# Design review: a minibinder against a DUF218 domain-containing protein

The target was a DUF218 domain-containing protein from Rhodobacterales.

Target sequence: MTCAFILGAAVWPGGRPSPTLERRSLHAAQMYHAGRVSRIMCCGGLGRNAPSEADVMVEILTGAGVPRTAILIEDRSTTTRENIAFGLERLGMSDEIVLVTDGYHAPRARAIARSLGIRCTSDSPAHKARPRTILRESGAWLKFLWQRMRGI

Starting binder sequence: SILAPFIAMYQLARAKSPEERRRVLERMRAAVEEFRREVARHHERAQRRLDAGDPGSPAVQGFDPRLDRDVLDWLDELMAELDAMIAAL

Co-folded model of the target and the binder:
Amino acid sequence: MTCAFILGAAVWPGGRPSPTLERRSLHAAQMYHAGRVSRIMCCGGLGRNAPSEADVMVEILTGAGVPRTAILIEDRSTTTRENIAFGLERLGMSDEIVLVTDGYHAPRARAIARSLGIRCTSDSPAHKARPRTILRESGAWLKFLWQRMRGI
Amino acid sequence: SILAPFIAMYQLARAKSPEERRRVLERMRAAVEEFRREVARHHERAQRRLDAGDPGSPAVQGFDPRLDRDVLDWLDELMAELDAMIAAL
């Protein structure tokens, strides 16, 4: 059994999905309909705008024909590490885990999972990252590696 | 370059003397400061486009000023930590 973990992304004002949140959610729905995953974990709590990221993901997935019985909700997390750790607590089973996030983020998401002692794969929708996104991701990598070097 | 802070961090892990550590820490401090300036510059450009009234344009899609601010704040904390490490040598 394989579970897709949709990693969180912003909810825009009015409860609208950001393009990132929608892209990741629809990619997971595609994986479900292709028989590549049997369950989907929606990861992400309340951010700047209500409702929670996970709640918006559920709306997208059900609208794309994913049965509610295949959908799990983790709605307390505010970081990628928490998306994975809290999602794993909710899963409770030894499903294989596939992280669903964009290609620019996937290597760091896998590294975070490995630091938690979790082996997983990732799968990403097609998306061209902007220079600003690359710089931000580089800064997040620097933080991750620095904290590991310092033992934090 | 974008790689400079990472190269300095690798060199710090390998430094064997106080003098080498000081040189690498100072290099890392400068590289992190330059990297912070690049992040800030791109953030300011995106913010100006958003303020010009087109929040839905492709140029600002996915822009979240809080995420940029979190990175900038952490880079400031890193620079302060590096300064403290240099002073302790």

Every structure and effect on binding described here is a computed prediction, and none was measured.

## The face around target Leu135 and the Trp12 edge

Applied to the starting binder, F35H and L67K were predicted to disfavor binding. Phe35, in binder helix 2, had rested against target Leu135, Ser138 and Gly139, and histidine traded some of that packing for hydrogen bonds to the backbone. In helix 3, Lys67 kept leucine's contact with target Arg136 and bonded to the Gly8 backbone, but came near target Arg24. Charge repulsion or lost packing may have outweighed the new bonds, and the starting binder remained the running best.

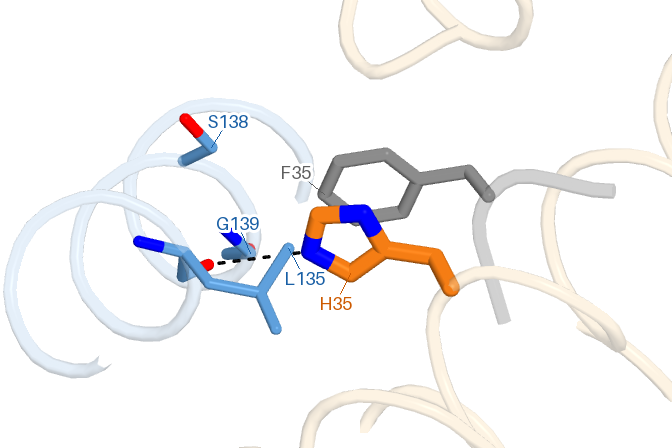
F35H, with the old side chain in gray, the new one in orange, and target Leu135, Ser138 and Gly139 in blue. These views use one predicted model apiece and draw its polar contacts as dashes; the text counts only contacts that most of the models share.

The next design, P55Y with W74F, seemed to help predicted binding. Pro55, in a binder loop, had made no consistent contact, whereas tyrosine lay against target Trp12 and Arg16, both natural partners for an aromatic ring. Binder Leu50 also reached target Pro13. In helix 3, the smaller Phe74 preserved tryptophan's contacts with target Leu142, Lys143 and Trp146. The wider interface may explain the gain, and both mutations were carried forward.

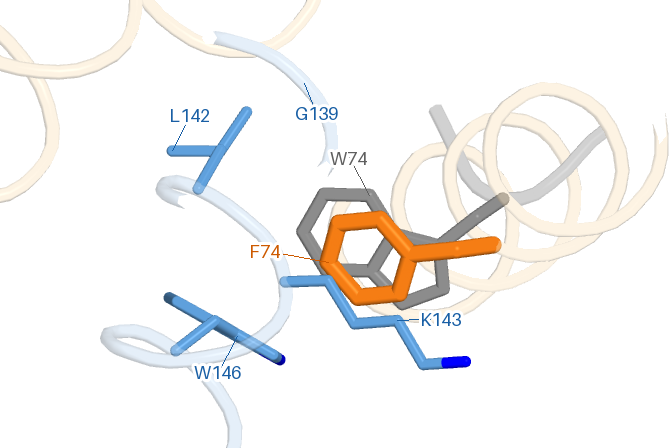
W74F beside target Gly139, Leu142, Lys143 and Trp146.

I2S with A59Y gave essentially no change in modelled binding and was not kept. Near the binder's N-terminus, serine gave up isoleucine's packing against target Ile134, Leu135 and Ser138. Loop residue 59 only grazed target Arg132, whether alanine or tyrosine. Either the Ile2 contacts were dispensable or gains elsewhere offset them, such as a hydrogen bond from binder Asp64 to the target Ala10 backbone.

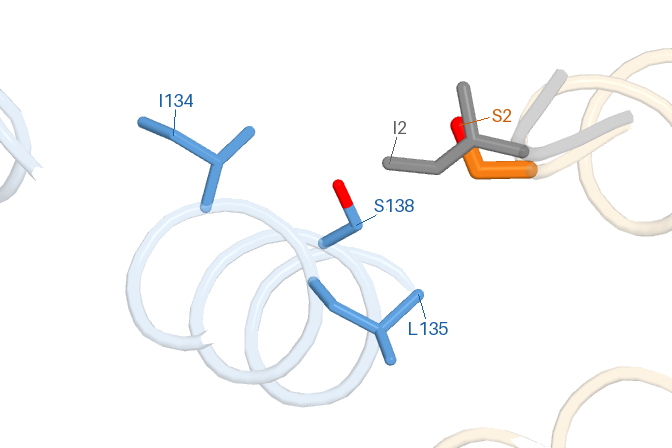
I2S near target Ile134, Leu135 and Ser138.

## Along the target helix bearing Trp146

Within the binder, F63K and E81D sharply decreased predicted affinity. Loop residue Phe63 had only brushed target Ala10 and Arg136, while Glu81 in helix 3 had hydrogen-bonded to target Trp146 and formed a salt bridge with Arg150. Aspartate keeps that charge with less reach. The variant could not be placed reliably on the target, so no new contacts explained the loss.

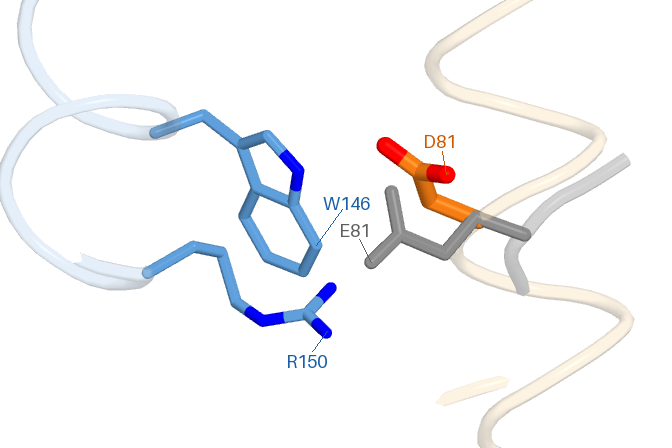
E81D laid onto the earlier design's pose, with target Trp146 and Arg150.

Applied to the running best, F6L and L78Y strongly disfavored computed binding. Phe6 in binder helix 1 had covered target Ser138, Trp141, Leu142 and Leu145, and Leu78 in helix 3 had touched target Trp146. Again no dependable pose emerged. Leucine may have underfilled the first site, or tyrosine crowded the second.

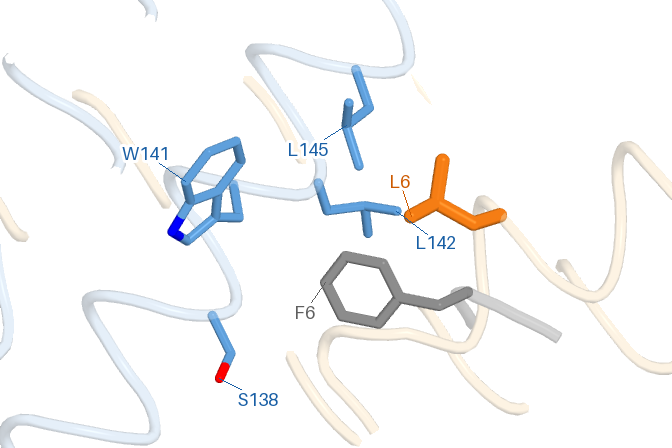
F6L superimposed on the earlier design's pose, with target Ser138, Trp141, Leu142 and Leu145.

M28E with E81D appeared to hurt predicted binding badly. Met28 in binder helix 2 had lain against target Trp146, a contact that the charged glutamate lost. Binder Asp81 still bonded to target Trp146 and Arg150 but no longer packed against the tryptophan, and binder Ile2 lost its contacts too. Poorer cover of that large ring was a plausible cause. E81D had now featured in two large losses, though never alone.

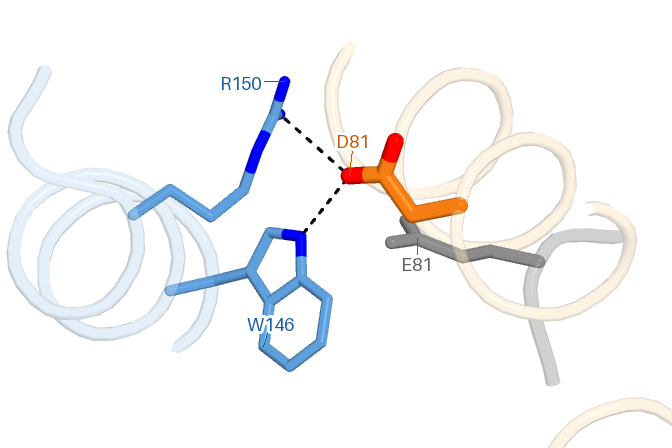
E81D with target Trp146 and Arg150.

P58E with F74L made a far worse binder in the prediction. Loop residue 58 stayed marginal, skimming target Arg130 before and Arg132 afterward. Binder Leu74 met target Ala140 and Lys143 but lost phenylalanine's contacts with Leu142 and Trp146, and packing by binder Ile2 and Phe6 thinned. Since tryptophan and phenylalanine had both spanned this patch, position 74 may need an aromatic ring's reach.

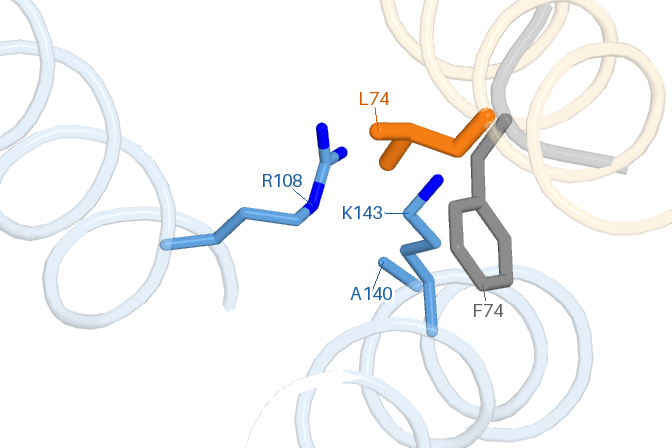
F74L with the old binder laid onto the new pose, near target Arg108, Ala140 and Lys143.

Within the binder, F35L and D64L greatly lowered the expected affinity. Phe35 had sat over target Leu135, Ser138 and Gly139, whereas loop residue Asp64 had made only glancing contact with target Ala9, Ala10 and Arg136. The variant's pose was too uncertain to interpret. A flat ring may suit the small serine and glycine better than branched leucine does, or the loop may have needed its polar residue.

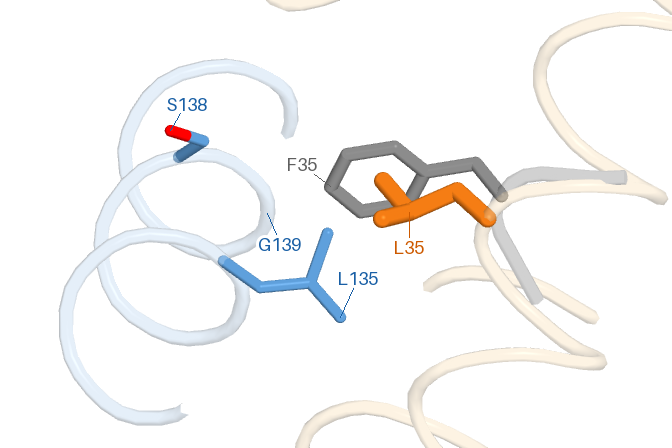
F35L placed on the earlier design's pose, with target Leu135, Ser138 and Gly139.

## The region around target Arg23, Arg48 and Arg136

Applied to the running best, F35H and G62D favored binding in the prediction. Binder loop residue Gly62 had offered only a backbone hydrogen bond to target Arg136. Aspartate kept it and added a salt bridge with target Arg23, hydrogen bonds to His127 and Thr133, and packing against Tyr104, a good match of carboxylate to polar site. Binder His35 retained phenylalanine's packing while hydrogen-bonding to target Ser138 and the Leu135 backbone.

Because F35H had earlier been part of a loss, Asp62 seemed the likelier contributor, although no design isolated it. Both mutations joined P55Y and W74F in the running best.

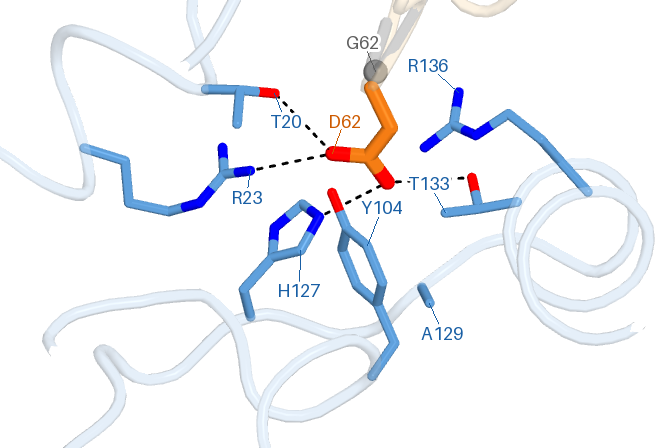
G62D among target Arg23, Tyr104, His127, Thr133 and Arg136.

V39L with P65Q seemed not to matter for modelled binding, and neither was retained. In binder helix 2, Leu39 extended valine's contact with target Leu135 to Arg136. In helix 3, Gln65 reached target Arg48, where proline had only brushed Ala10. Binder Asp68 gained a salt bridge with target Arg136, but binder His35 lost its bond to Ser138 and its packing against Gly139, perhaps cancelling the gains.

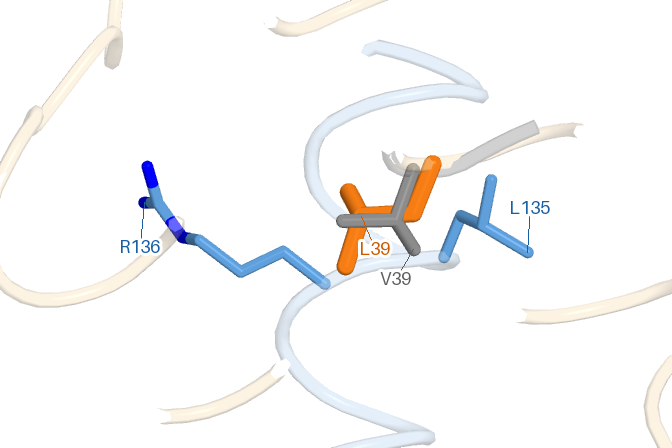
V39L beside target Leu135 and Arg136.

M28F with R66D produced no real change in predicted binding and was set aside. Binder Phe28 preserved methionine's hydrophobic contact with target Trp146. Arg66 in helix 3 had bonded to the backbones of target Leu46 and Thr78 and paired with Glu53; aspartate lost all of this and faced that glutamate with a like charge. The contacts did not explain why this was tolerated.

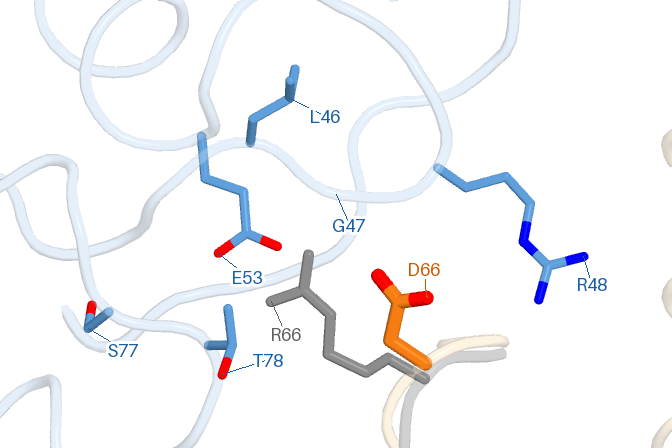
R66D near target Leu46, Arg48, Glu53 and Thr78.

Within the binder, L50I and P65Q steeply reduced computed affinity. Leu50 in helix 2 had rested on target Trp12 and Pro13, while isoleucine held no lasting contact. The pose shifted, with binder Gln65 and Tyr55 now hydrogen-bonding to target Arg132. P65Q had been tolerated alongside V39L, so suspicion fell on Ile50, whose branching close to the backbone may have fitted poorly.

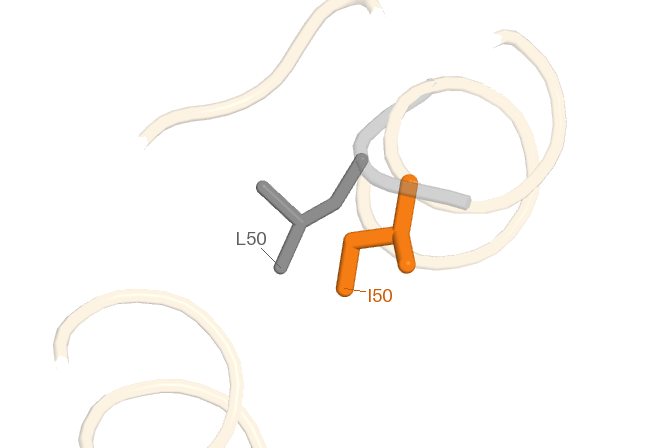
L50I with the old binder laid onto the new pose and no target residue near enough to draw.

Applied to the running best, L67K and R69E were binding-neutral in the prediction and were not adopted. Binder Lys67 again touched target Arg136 and bonded to the Gly8 backbone, near the positive Arg24. Also in helix 3, Glu69 formed a salt bridge with target Arg48, where arginine had found no stable partner. That attraction may have balanced the repulsion and the weakened contacts of binder His35.

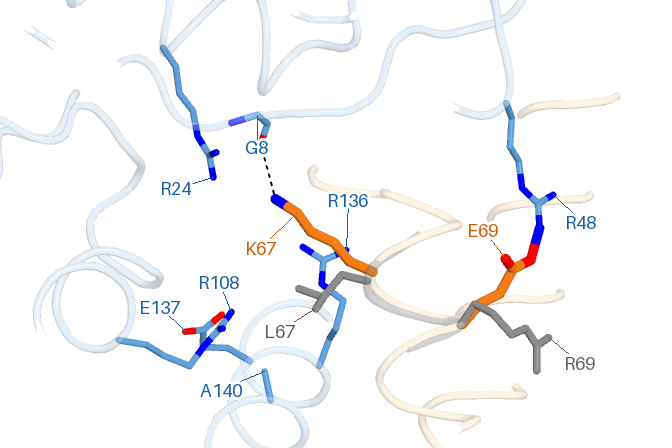
L67K and R69E with target Gly8, Arg24, Arg48 and Arg136.

## Packing from target Arg132 to Arg150

L78V with E81M appeared to hurt modelled binding severely. In binder helix 3, the shorter Val78 lost leucine's contacts with target Leu142 and Trp146. Binder Met81 still touched Trp146, but without glutamate's hydrogen bond or its salt bridge to target Arg150. Binder Ile2 also came away. Either mutation could have loosened this end of the interface.

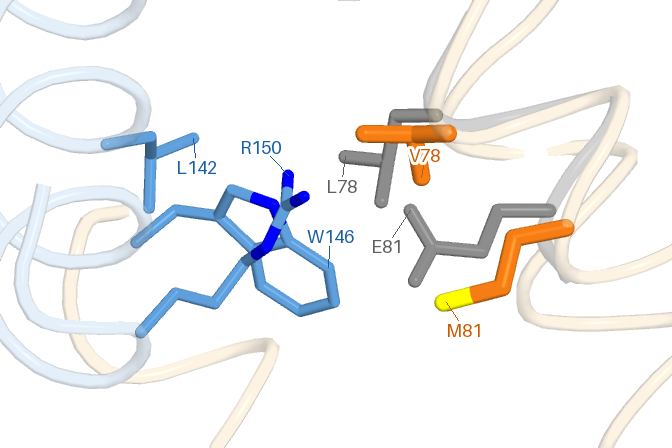
E81M and L78V with target Leu142, Trp146 and Arg150.

V39L with R69E left predicted binding about the same, and the running best stood. This time binder Leu39 exchanged target Leu135 for Arg136, and binder Glu69 again paired with target Arg48. That salt bridge had now appeared twice without a net gain, perhaps because water competes well for such charges.

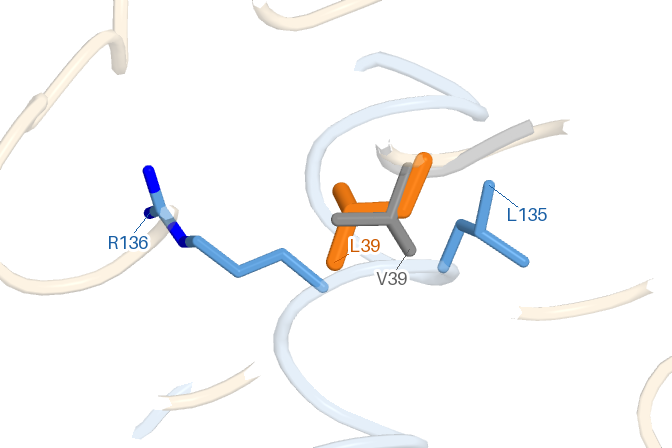
V39L with target Leu135 and Arg136.

Within the binder, M28I and L82Y decreased the expected affinity. Ile28 lost methionine's contact with target Trp146, and Tyr82 in helix 3 merely skirted that ring, as leucine had. Binder Ile2 and Phe6 also shed contacts. Reaching Trp146 from position 28 may matter: phenylalanine did so in a neutral design, whereas glutamate and isoleucine did not, and their designs fared worse.

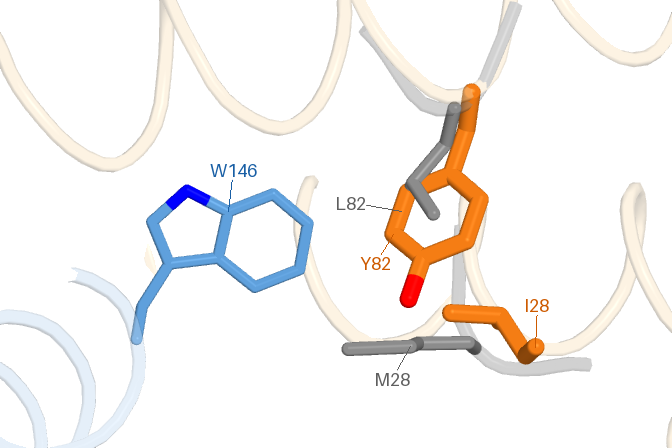
L82Y and M28I around target Trp146.

Applied to the running best, F6H and H42E were computed to be binding-neutral and were not kept. Binder His6 stayed against target Trp141 and Leu142, lost Leu145, and hydrogen-bonded to Ser138, while binder His35 let go of that serine. In helix 2, Glu42 lay against target Arg132 as histidine had, without forming a salt bridge. A ring at position 6, even a polar one, may preserve enough packing.

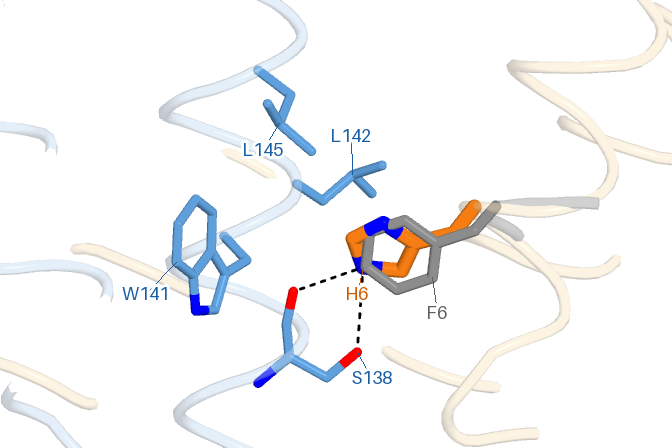
F6H beside target Ser138, Trp141, Leu142 and Leu145.

V39F with L78I seemed to make little difference to predicted binding and was not carried forward. Binder Phe39 spread from target Leu135 to Arg132 and Arg136, although binder Phe6 and His35 lost contact with target Ser138. Binder Ile78 gave up target Leu142 but, unlike valine, still reached Trp146, which may be the more important contact.

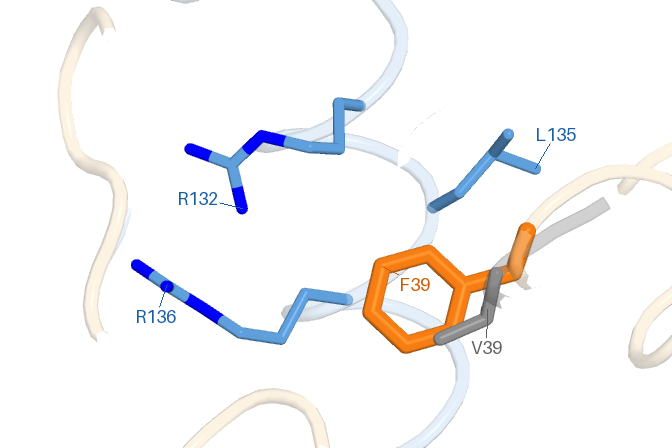
V39F with target Arg132, Leu135 and Arg136.

## The interface as a whole

The best design overall carried F35H, P55Y, G62D and W74F. It was predicted to bind far better than the starting binder, with a confidently modelled interface.

Final binder sequence: SILAPFIAMYQLARAKSPEERRRVLERMRAAVEEHRREVARHHERAQRRLDAGDYGSPAVQDFDPRLDRDVLDFLDELMAELDAMIAAL

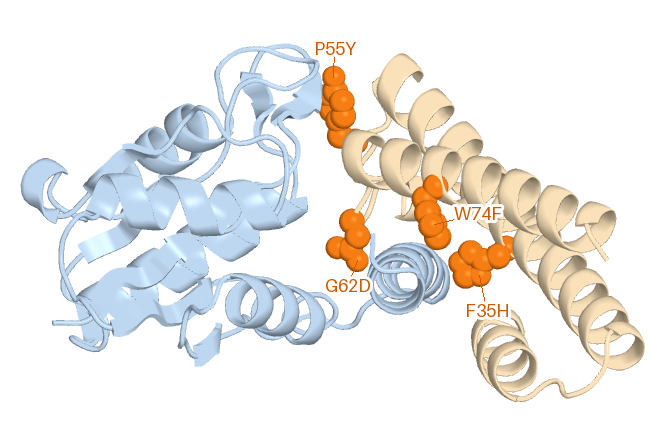
The final complex, with the target in pale blue, the binder in pale orange, and side chains that differ from the start as orange spheres.

The predictions favored broad, mostly hydrophobic cover of the target helix from Leu135 to Arg150. Target Trp146 was central, surrounded by an aromatic ring at binder position 74, methionine or phenylalanine at 28, leucine or isoleucine at 78, and a glutamate at 81 that also paired with target Arg150. Phenylalanine or histidine suited binder positions 6 and 35. Both improvements reached beyond that helix, placing binder Tyr55 and Leu50 against target Trp12, and binder Asp62 among target Arg23, His127 and Thr133.

Mutations always came in pairs, so these preferences remain inferences. Extra bulk at binder position 39 and a salt bridge from 69 brought no net benefit, and positions 2, 42 and 66 tolerated the changes tried. The predictions argued against designs that replaced the rings at 6, 35 or 74 with leucine, shortened or neutralized Glu81, put isoleucine at 50, or withdrew packing from target Trp146 at positions 28 or 78.